# A nanobody against a HicB family antitoxin

The target is a HicB family antitoxin from a type II toxin-antitoxin system of Nitrososphaerota, possibly just one domain of the protein. The site spans several strands, their adjoining loops and a neighbouring helix, with a mix of acidic and hydrophobic side chains.

Target sequence: MAEKRKFTIRIQKAPEGGYSGQCLELPGAISEGETIKELKKNMTEAIELVLESLEEDAKKYKKMVIEIPN

Starting nanobody (123 residues): QVQLQESGGGLVQAGDSLRLSCAASGRTFSDYRMGWFRQAPGKEREFVAASFVGTYYADSVKGRFTISRNNAKNTVYLQMNSLKPEDTAVYYCVAVNRKRGYAAYLPRAYDYWGQGTQVTVSS

Here is the predicted structure of the unmutated complex.
Amino acid sequence: MAEKRKFTIRIQKAPEGGYSGQCLELPGAISEGETIKELKKNMTEAIELVLESLEEDAKKYKKMVIEIPN
Amino acid sequence: QVQLQESGGGLVQAGDSLRLSCAASGRTFSDYRMGWFRQAPGKEREFVAASFVGTYYADSVKGRFTISRNNAKNTVYLQMNSLKPEDTAVYYCVAVNRKRGYAAYLPRAYDYWGQGTQVTVSS
Repeated sequence: MAEKRKFTIRIQKAPEGGYSGQCLELPGAISEGETIKELKKNMTEAIELVLESLEEDAKKYKKMVIEIPN
Repeated sequence: QVQLQESGGGLVQAGDSLRLSCAASGRTFSDYRMGWFRQAPGKEREFVAASFVGTYYADSVKGRFTISRNNAKNTVYLQMNSLKPEDTAVYYCVAVNRKRGYAAYLPRAYDYWGQGTQVTVSS
């Protein structure tokens, strides 16, 4: 069973109807939807794209892992 | 399908202003969200601005550049004020269907690209 990660979406009502969202943890992940359900679907796709791009970049560079206490 | 044609580029001096235009044709303009990327010689394409539900800008252009659109003319604009030599690049108009989820900052999130217009800012 895959572990789920949590992401926080700032939601705003669109002037032309519907909603916009921006991921707080990944500011480049942005989308819209006419319903909250559609917005969630589209934001999930946007987050996956950003994570995939970051993973590709990580393969190109020397890396170090730092853990931040809760 | 949508076709994008940029205009308004040119040679200007630091501190000048320019307005880029991008005319869209082929399909209903309201189905698309539009934006601008740029590419300086020897560099990767860089996000500049996007007009989704809200407007989004790269940190390097915030407060200087403004994206806007005119639906009646099927045109998106990029008003560029206080230009700097580092703004020198080919500027591309980009589009994506508004029903999809895309990251605004990633070039591959956009399905349609114009041919580009050159902006050169001399010091």

Residues are numbered sequentially along each chain, with no antibody numbering scheme. All structures and binding outcomes here are computational estimates, and none has been measured. Each step modifies the current lead, the best design so far, and is compared with it.

## The CDR3 loop

Step 1 changes binder Arg108 to Gln in CDR3. The starting design has no reliable docked position, so the arginine has no assignable contacts. The predicted effect is neutral, and the starting design remains the lead. Removing this charge leaves the binding mode unresolved.

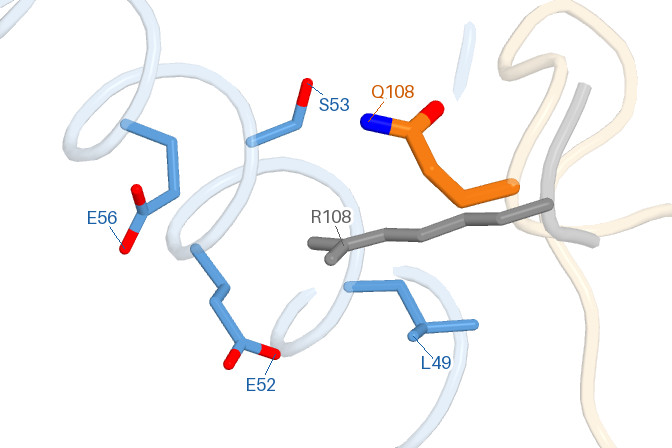
Arg108 to Gln near target Leu49, Glu52, Ser53 and Glu56, with the old side chain gray, the new one orange and target residues blue. Only one of the repeated predictions is pictured each time, with dashes for its possible hydrogen bonds; the description keeps to bonds found in a majority of the models.

Step 2 combines Tyr102 to Ile and Ala104 to Asn, CDR3 residues likewise without defined contacts. The pair is superior by the score and becomes the current lead. Ile102 forms a backbone-to-backbone hydrogen bond with target Ile30 and packs against it. Asn104 bonds the same way to target Gly28, touching both Gly28 and Ile30. This resembles pairing along a strand edge, which branched isoleucine may encourage, though neither replacement can be credited alone.

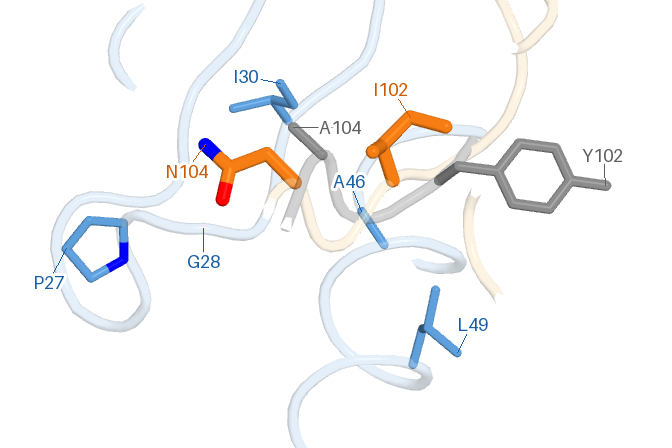
Tyr102 to Ile and Ala104 to Asn beside target Pro27, Gly28, Ile30, Ala46 and Leu49.

## The helix face and the sheet around Ile30

Step 3 changes Leu106 to Phe, at a CDR3 position resting against Ser53 of the target helix. The predicted effect is strongly negative, and the complex loses its defined arrangement. Both side chains are hydrophobic, so that property alone seems insufficient here.

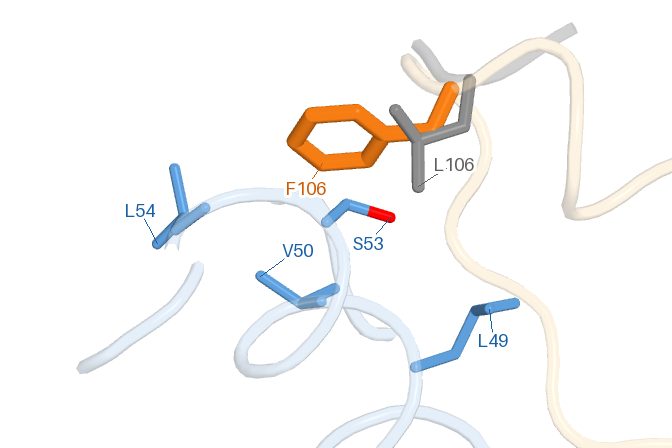
Leu106 to Phe facing target Leu49, Val50, Ser53 and Leu54.

In step 4, the replacement is Tyr56 to Glu in CDR2, where the ring lies against target Gln22 and Ile30. This variant is far inferior by the score and cannot be docked reliably. A carboxylate is probably a poor cover for the nonpolar Ile30, especially on an already acidic surface.

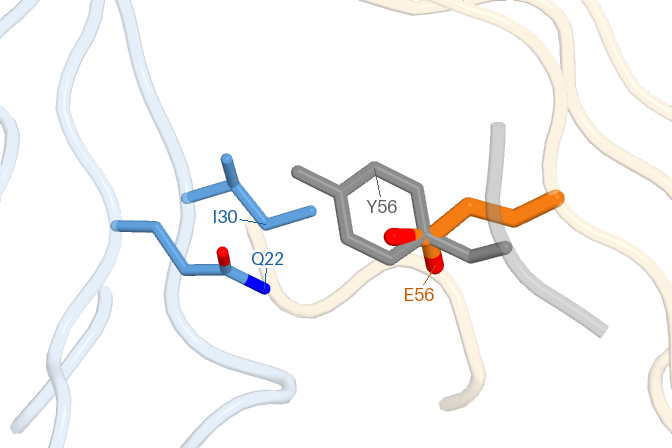
Tyr56 to Glu beside target Gln22 and Ile30.

Step 5 changes Leu106 to Met, again at the contact with target Ser53. The predicted effect is negative. Methionine keeps that contact and also reaches target Leu49, so the contacts do not explain the decline, although ordering a flexible chain may carry a cost.

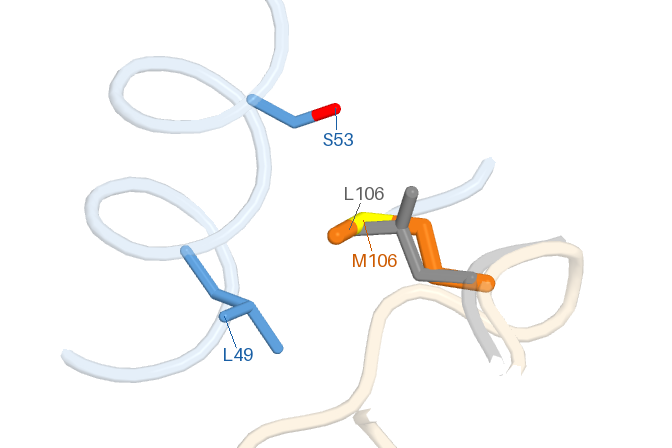
Leu106 to Met against target Leu49 and Ser53.

Binder Ala103 packs against Leu49 of the target helix, and step 6 changes Ala103 to Ser. By the score the result is much inferior, with no dependable binding mode. The added hydroxyl may be stranded in a nonpolar spot without a hydrogen-bond partner.

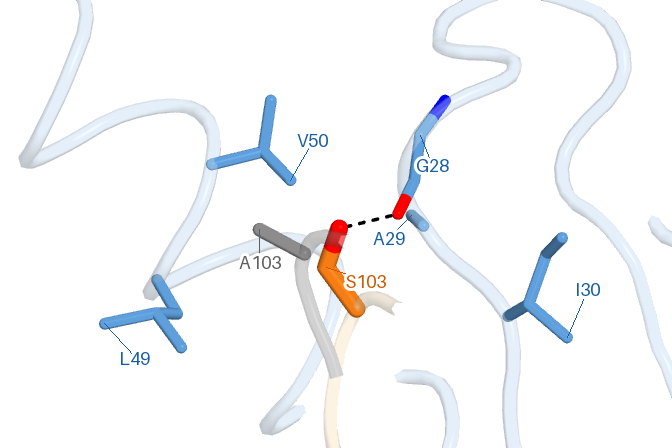
Ala103 to Ser among target Gly28, Ala29, Ile30, Leu49 and Val50.

Step 7 changes Leu106 to Tyr, placing a phenol where leucine meets target Ser53. A large negative effect is predicted, and the nanobody's placement becomes uncertain. As with phenylalanine, no reliable contacts remain to show why this ring fares poorly.

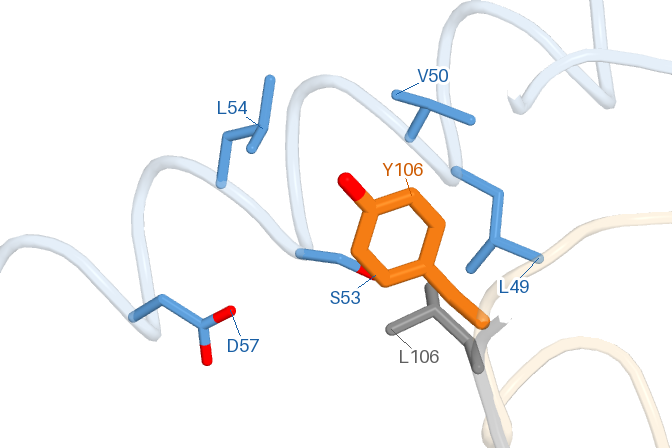
Leu106 to Tyr near target Leu49, Val50, Ser53, Leu54 and Asp57.

Step 8 takes the same neighbour of target Ser53 from Leu106 to Ser. The design is far inferior by the score and has no settled orientation. Serine probably offers too little nonpolar surface to hold against the helix. The step 2 design is still the lead.

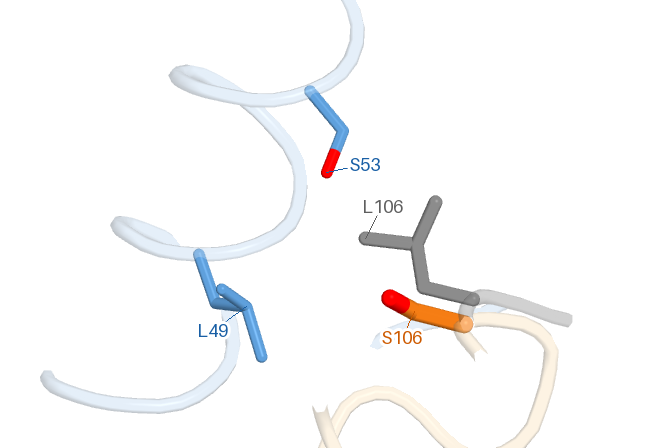
Leu106 to Ser opposite target Leu49 and Ser53.

## The acidic patch around Glu32 and Glu34

Step 9 pairs two CDR3 replacements, Arg98 to Lys and Tyr105 to Leu. Arg98 forms salt bridges with target Glu32 and Glu34, and also packs on Glu32 and pairs with its backbone. Tyr105 covers target Gly28 and Val50. Together they have a strongly negative predicted effect, leaving no trustworthy complex. Lysine keeps the charge but lacks arginine's broad hydrogen-bonding group, while leucine lacks the flat ring, and either loss could be responsible.

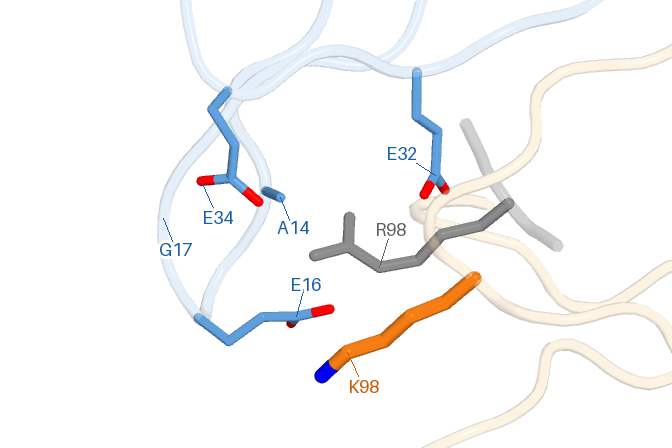
Arg98 to Lys near target Glu16, Glu32 and Glu34.

Step 10 makes Val53 to Leu in CDR2 and Lys99 to Arg in CDR3. Val53 touches target Ala14, Pro15 and Ser20. Lys99 lies against target Glu34 in a salt bridge, and its backbone bonds to target Asn42. The combination is inferior by the score. Leu53 trades Pro15 for Glu16 and adds packing and a backbone hydrogen bond to Glu32, while Arg99 keeps only the Asn42 bond. Binder Arg33 also loses its salt bridge to target Glu16. The lost contacts may outweigh the new ones, but the two replacements cannot be separated.

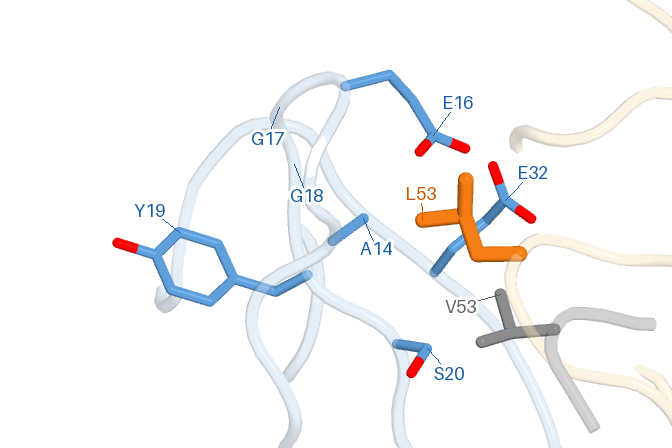
Val53 to Leu beside target Ala14, Glu16, Ser20 and Glu32.

Step 11 changes Lys99 to Tyr, altering the same partner of target Glu34 and Asn42. The predicted effect is positive, and this design takes over as the current lead. Tyr99 lies across target Glu32, Gly33 and Glu34, with backbone hydrogen bonds to Ser31 and Asn42. Binder Arg69 gains a salt bridge to target Glu16, and Arg98 gives up Glu34 while bonding to the backbone of target Gly17. A ring over the flat surface at Gly33 appears to be worth more than lysine's charge.

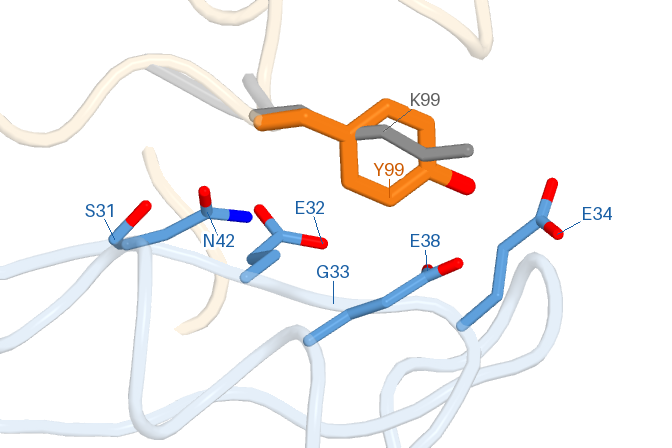
Lys99 to Tyr over target Ser31, Glu32, Gly33, Glu34 and Asn42.

## Between the strand edge and the helix

Step 12 changes Ala103 to Ile at the contact with target Leu49. The variant proves far inferior by the score. Ile103 reaches both Leu49 and Val50, but binder Leu106 comes away from Leu49 and Ser53, as though the extra bulk props the loop off the helix. Taken with serine, this suggests a position that needs to be both small and nonpolar.

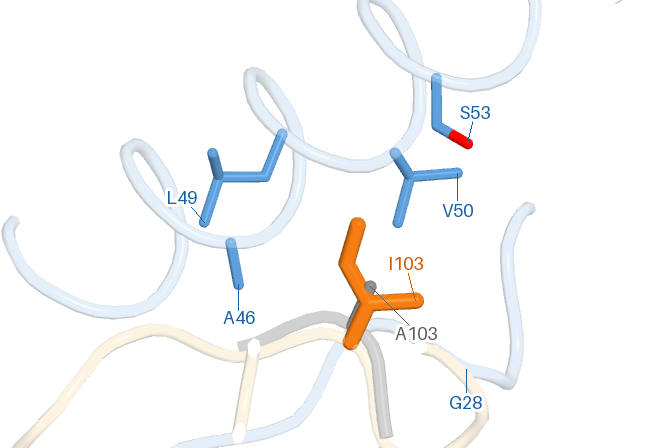
Ala103 to Ile among target Gly28, Ala46, Leu49, Val50 and Ser53.

In step 13, the replacement is Gly101 to Gln. This CDR3 glycine only grazes target Ile30, Ser31, Asn42, Glu45, Ala46 and Leu49. The predicted effect is large and negative. Gln101 packs on Ser31, bonds to it through the backbone and hydrogen-bonds to Glu32. However, binder Tyr99 loses its Ser31 bond, Ile102 its packing on Ile30, and Ala103 its packing on Leu49. Many faint contacts around a glycine probably signal a space too tight for a side chain.

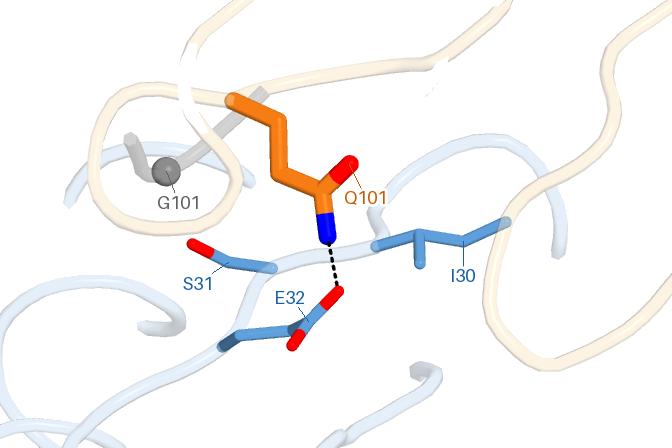
Gly101 to Gln by target Ile30, Ser31 and Glu32, with the old binder laid onto the new pose.

Step 14 changes Tyr105 to Met, where the ring sits on target Gly28. By the score, this design is inferior. Met105 finds no persistent partner, and Tyr99 loses its bond to target Ser31. A flat ring likely covers the exposed backbone at a glycine better than a flexible chain does.

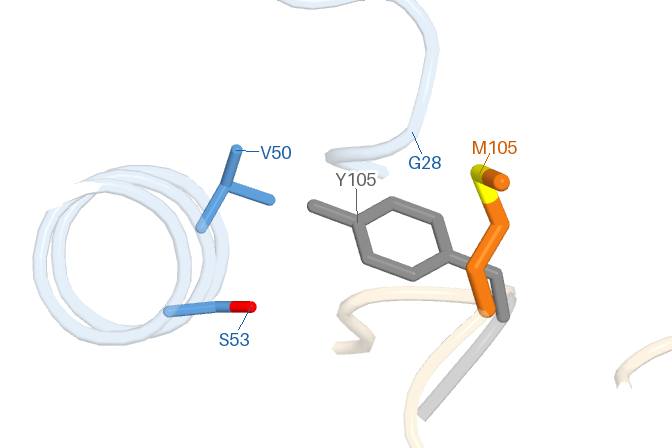
Tyr105 to Met near target Gly28, Val50 and Ser53.

Step 15 changes Asn104 to Val, at the residue that pairs with the backbone of target Gly28 and packs on Gly28 and Ile30. The result is superior by the score and is carried forward. Valine keeps all these contacts, while Arg98 gains a salt bridge to target Glu16 and Tyr99 loses the Ser31 bond. Valine's preference for extended backbones and its nonpolar surface beside Ile30 are plausible reasons for the gain.

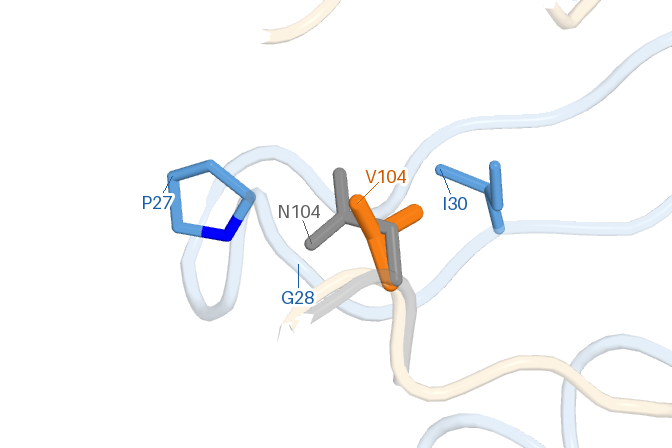
Asn104 to Val against target Pro27, Gly28 and Ile30.

Step 16 changes Leu106 to Trp, at the contact with target Ser53. Here the predicted effect is positive, giving a new current lead. Trp106 spreads over target Val50, Ser53 and Leu54 and hydrogen-bonds to Asp57. Binder Glu44 gains a salt bridge to target Lys60, Val53 reaches Glu32, and Ala103 reaches Val50, while the Arg98 bond to Gly17 and the Arg108 salt bridge to Glu56 disappear. The indole probably succeeds by combining broad packing with a well-placed donor. Phenylalanine and tyrosine were tried on an earlier lead, so the background may also matter.

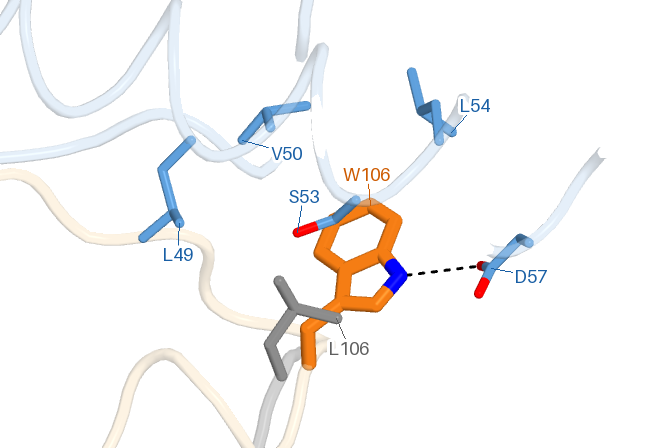
Leu106 to Trp along target Leu49, Val50, Ser53, Leu54 and Asp57.

## The flanks of the interface

Step 17 combines Tyr56 to Leu and Arg108 to Asn. Tyr56 packs on target Ile30, and Arg108 lies on target Leu49 with a salt bridge to Glu52. The score is essentially level, so the lead stays. Leu56 still covers Ile30, but Asn108 makes no lasting contact. Val53 loses its packing on Glu32 and Ile102 its packing on Ile30, while Arg98 regains the Gly17 bond. Unless the replacements offset each other, position 56 mainly needs nonpolar surface and Arg108 is dispensable.

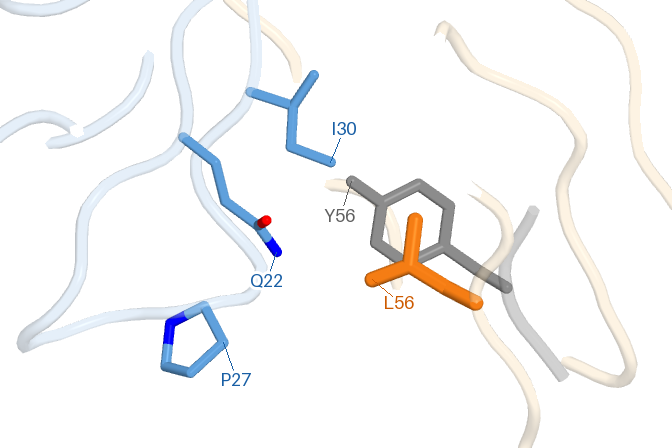
Tyr56 to Leu beside target Gln22, Pro27 and Ile30.

Step 18 changes Tyr99 to His, where the ring covers target Glu32, Gly33 and Glu34 and the backbone bonds to Asn42. The predicted effect is negligible, and tyrosine is retained. His99 preserves these contacts and adds a hydrogen bond to Glu34, while Arg98 switches a salt bridge from Glu16 to Glu34. Either flat ring seems to serve.

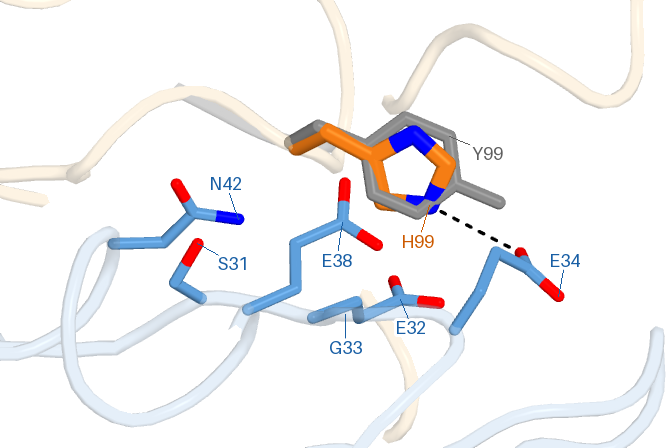
Tyr99 to His over target Ser31, Glu32, Gly33, Glu34 and Asn42.

## The whole interface

The best design comes from step 16 and carries Lys99 to Tyr, Tyr102 to Ile, Ala104 to Val (by way of Asn) and Leu106 to Trp. It is far superior to the start by the score, and its interface is predicted with confidence.

Final nanobody: QVQLQESGGGLVQAGDSLRLSCAASGRTFSDYRMGWFRQAPGKEREFVAASFVGTYYADSVKGRFTISRNNAKNTVYLQMNSLKPEDTAVYYCVAVNRYRGIAVYWPRAYDYWGQGTQVTVSS

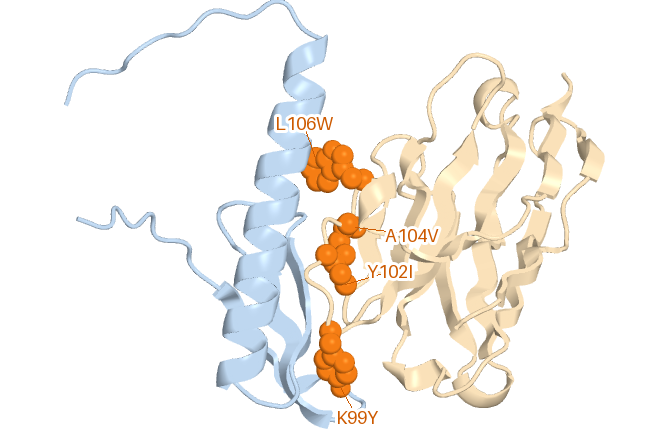
The final complex, with the target pale blue, the binder pale orange and side chains that differ from the start as orange spheres.

The predictions favor a CDR3 that runs along the target's strand edge, with binder residues 98, 102 and 104 pairing with the backbone of target Glu32, Ile30 and Gly28. Branched nonpolar side chains suit 102 and 104, and binder Phe52 and a nonpolar residue at 56 complete the cover over Ile30. Flat rings are preferred over the target's glycines: tyrosine or histidine at 99 for Gly33, and tyrosine at 105 for Gly28. On the helix, the models favor alanine at 103 and tryptophan at 106, reaching to target Asp57. Binder Arg33, Arg69 and Arg98 supply positive charge for target Glu16 and Glu32.

The same predictions argue against replacing Gly101 with a long side chain, adding bulk or polarity at 103, putting an acid at 56, or removing the ring at 105. At 106, phenylalanine, tyrosine, methionine and serine are all predicted to be poor choices. An extra local contact is not worth having if it pushes the rest of CDR3 off the strand and helix.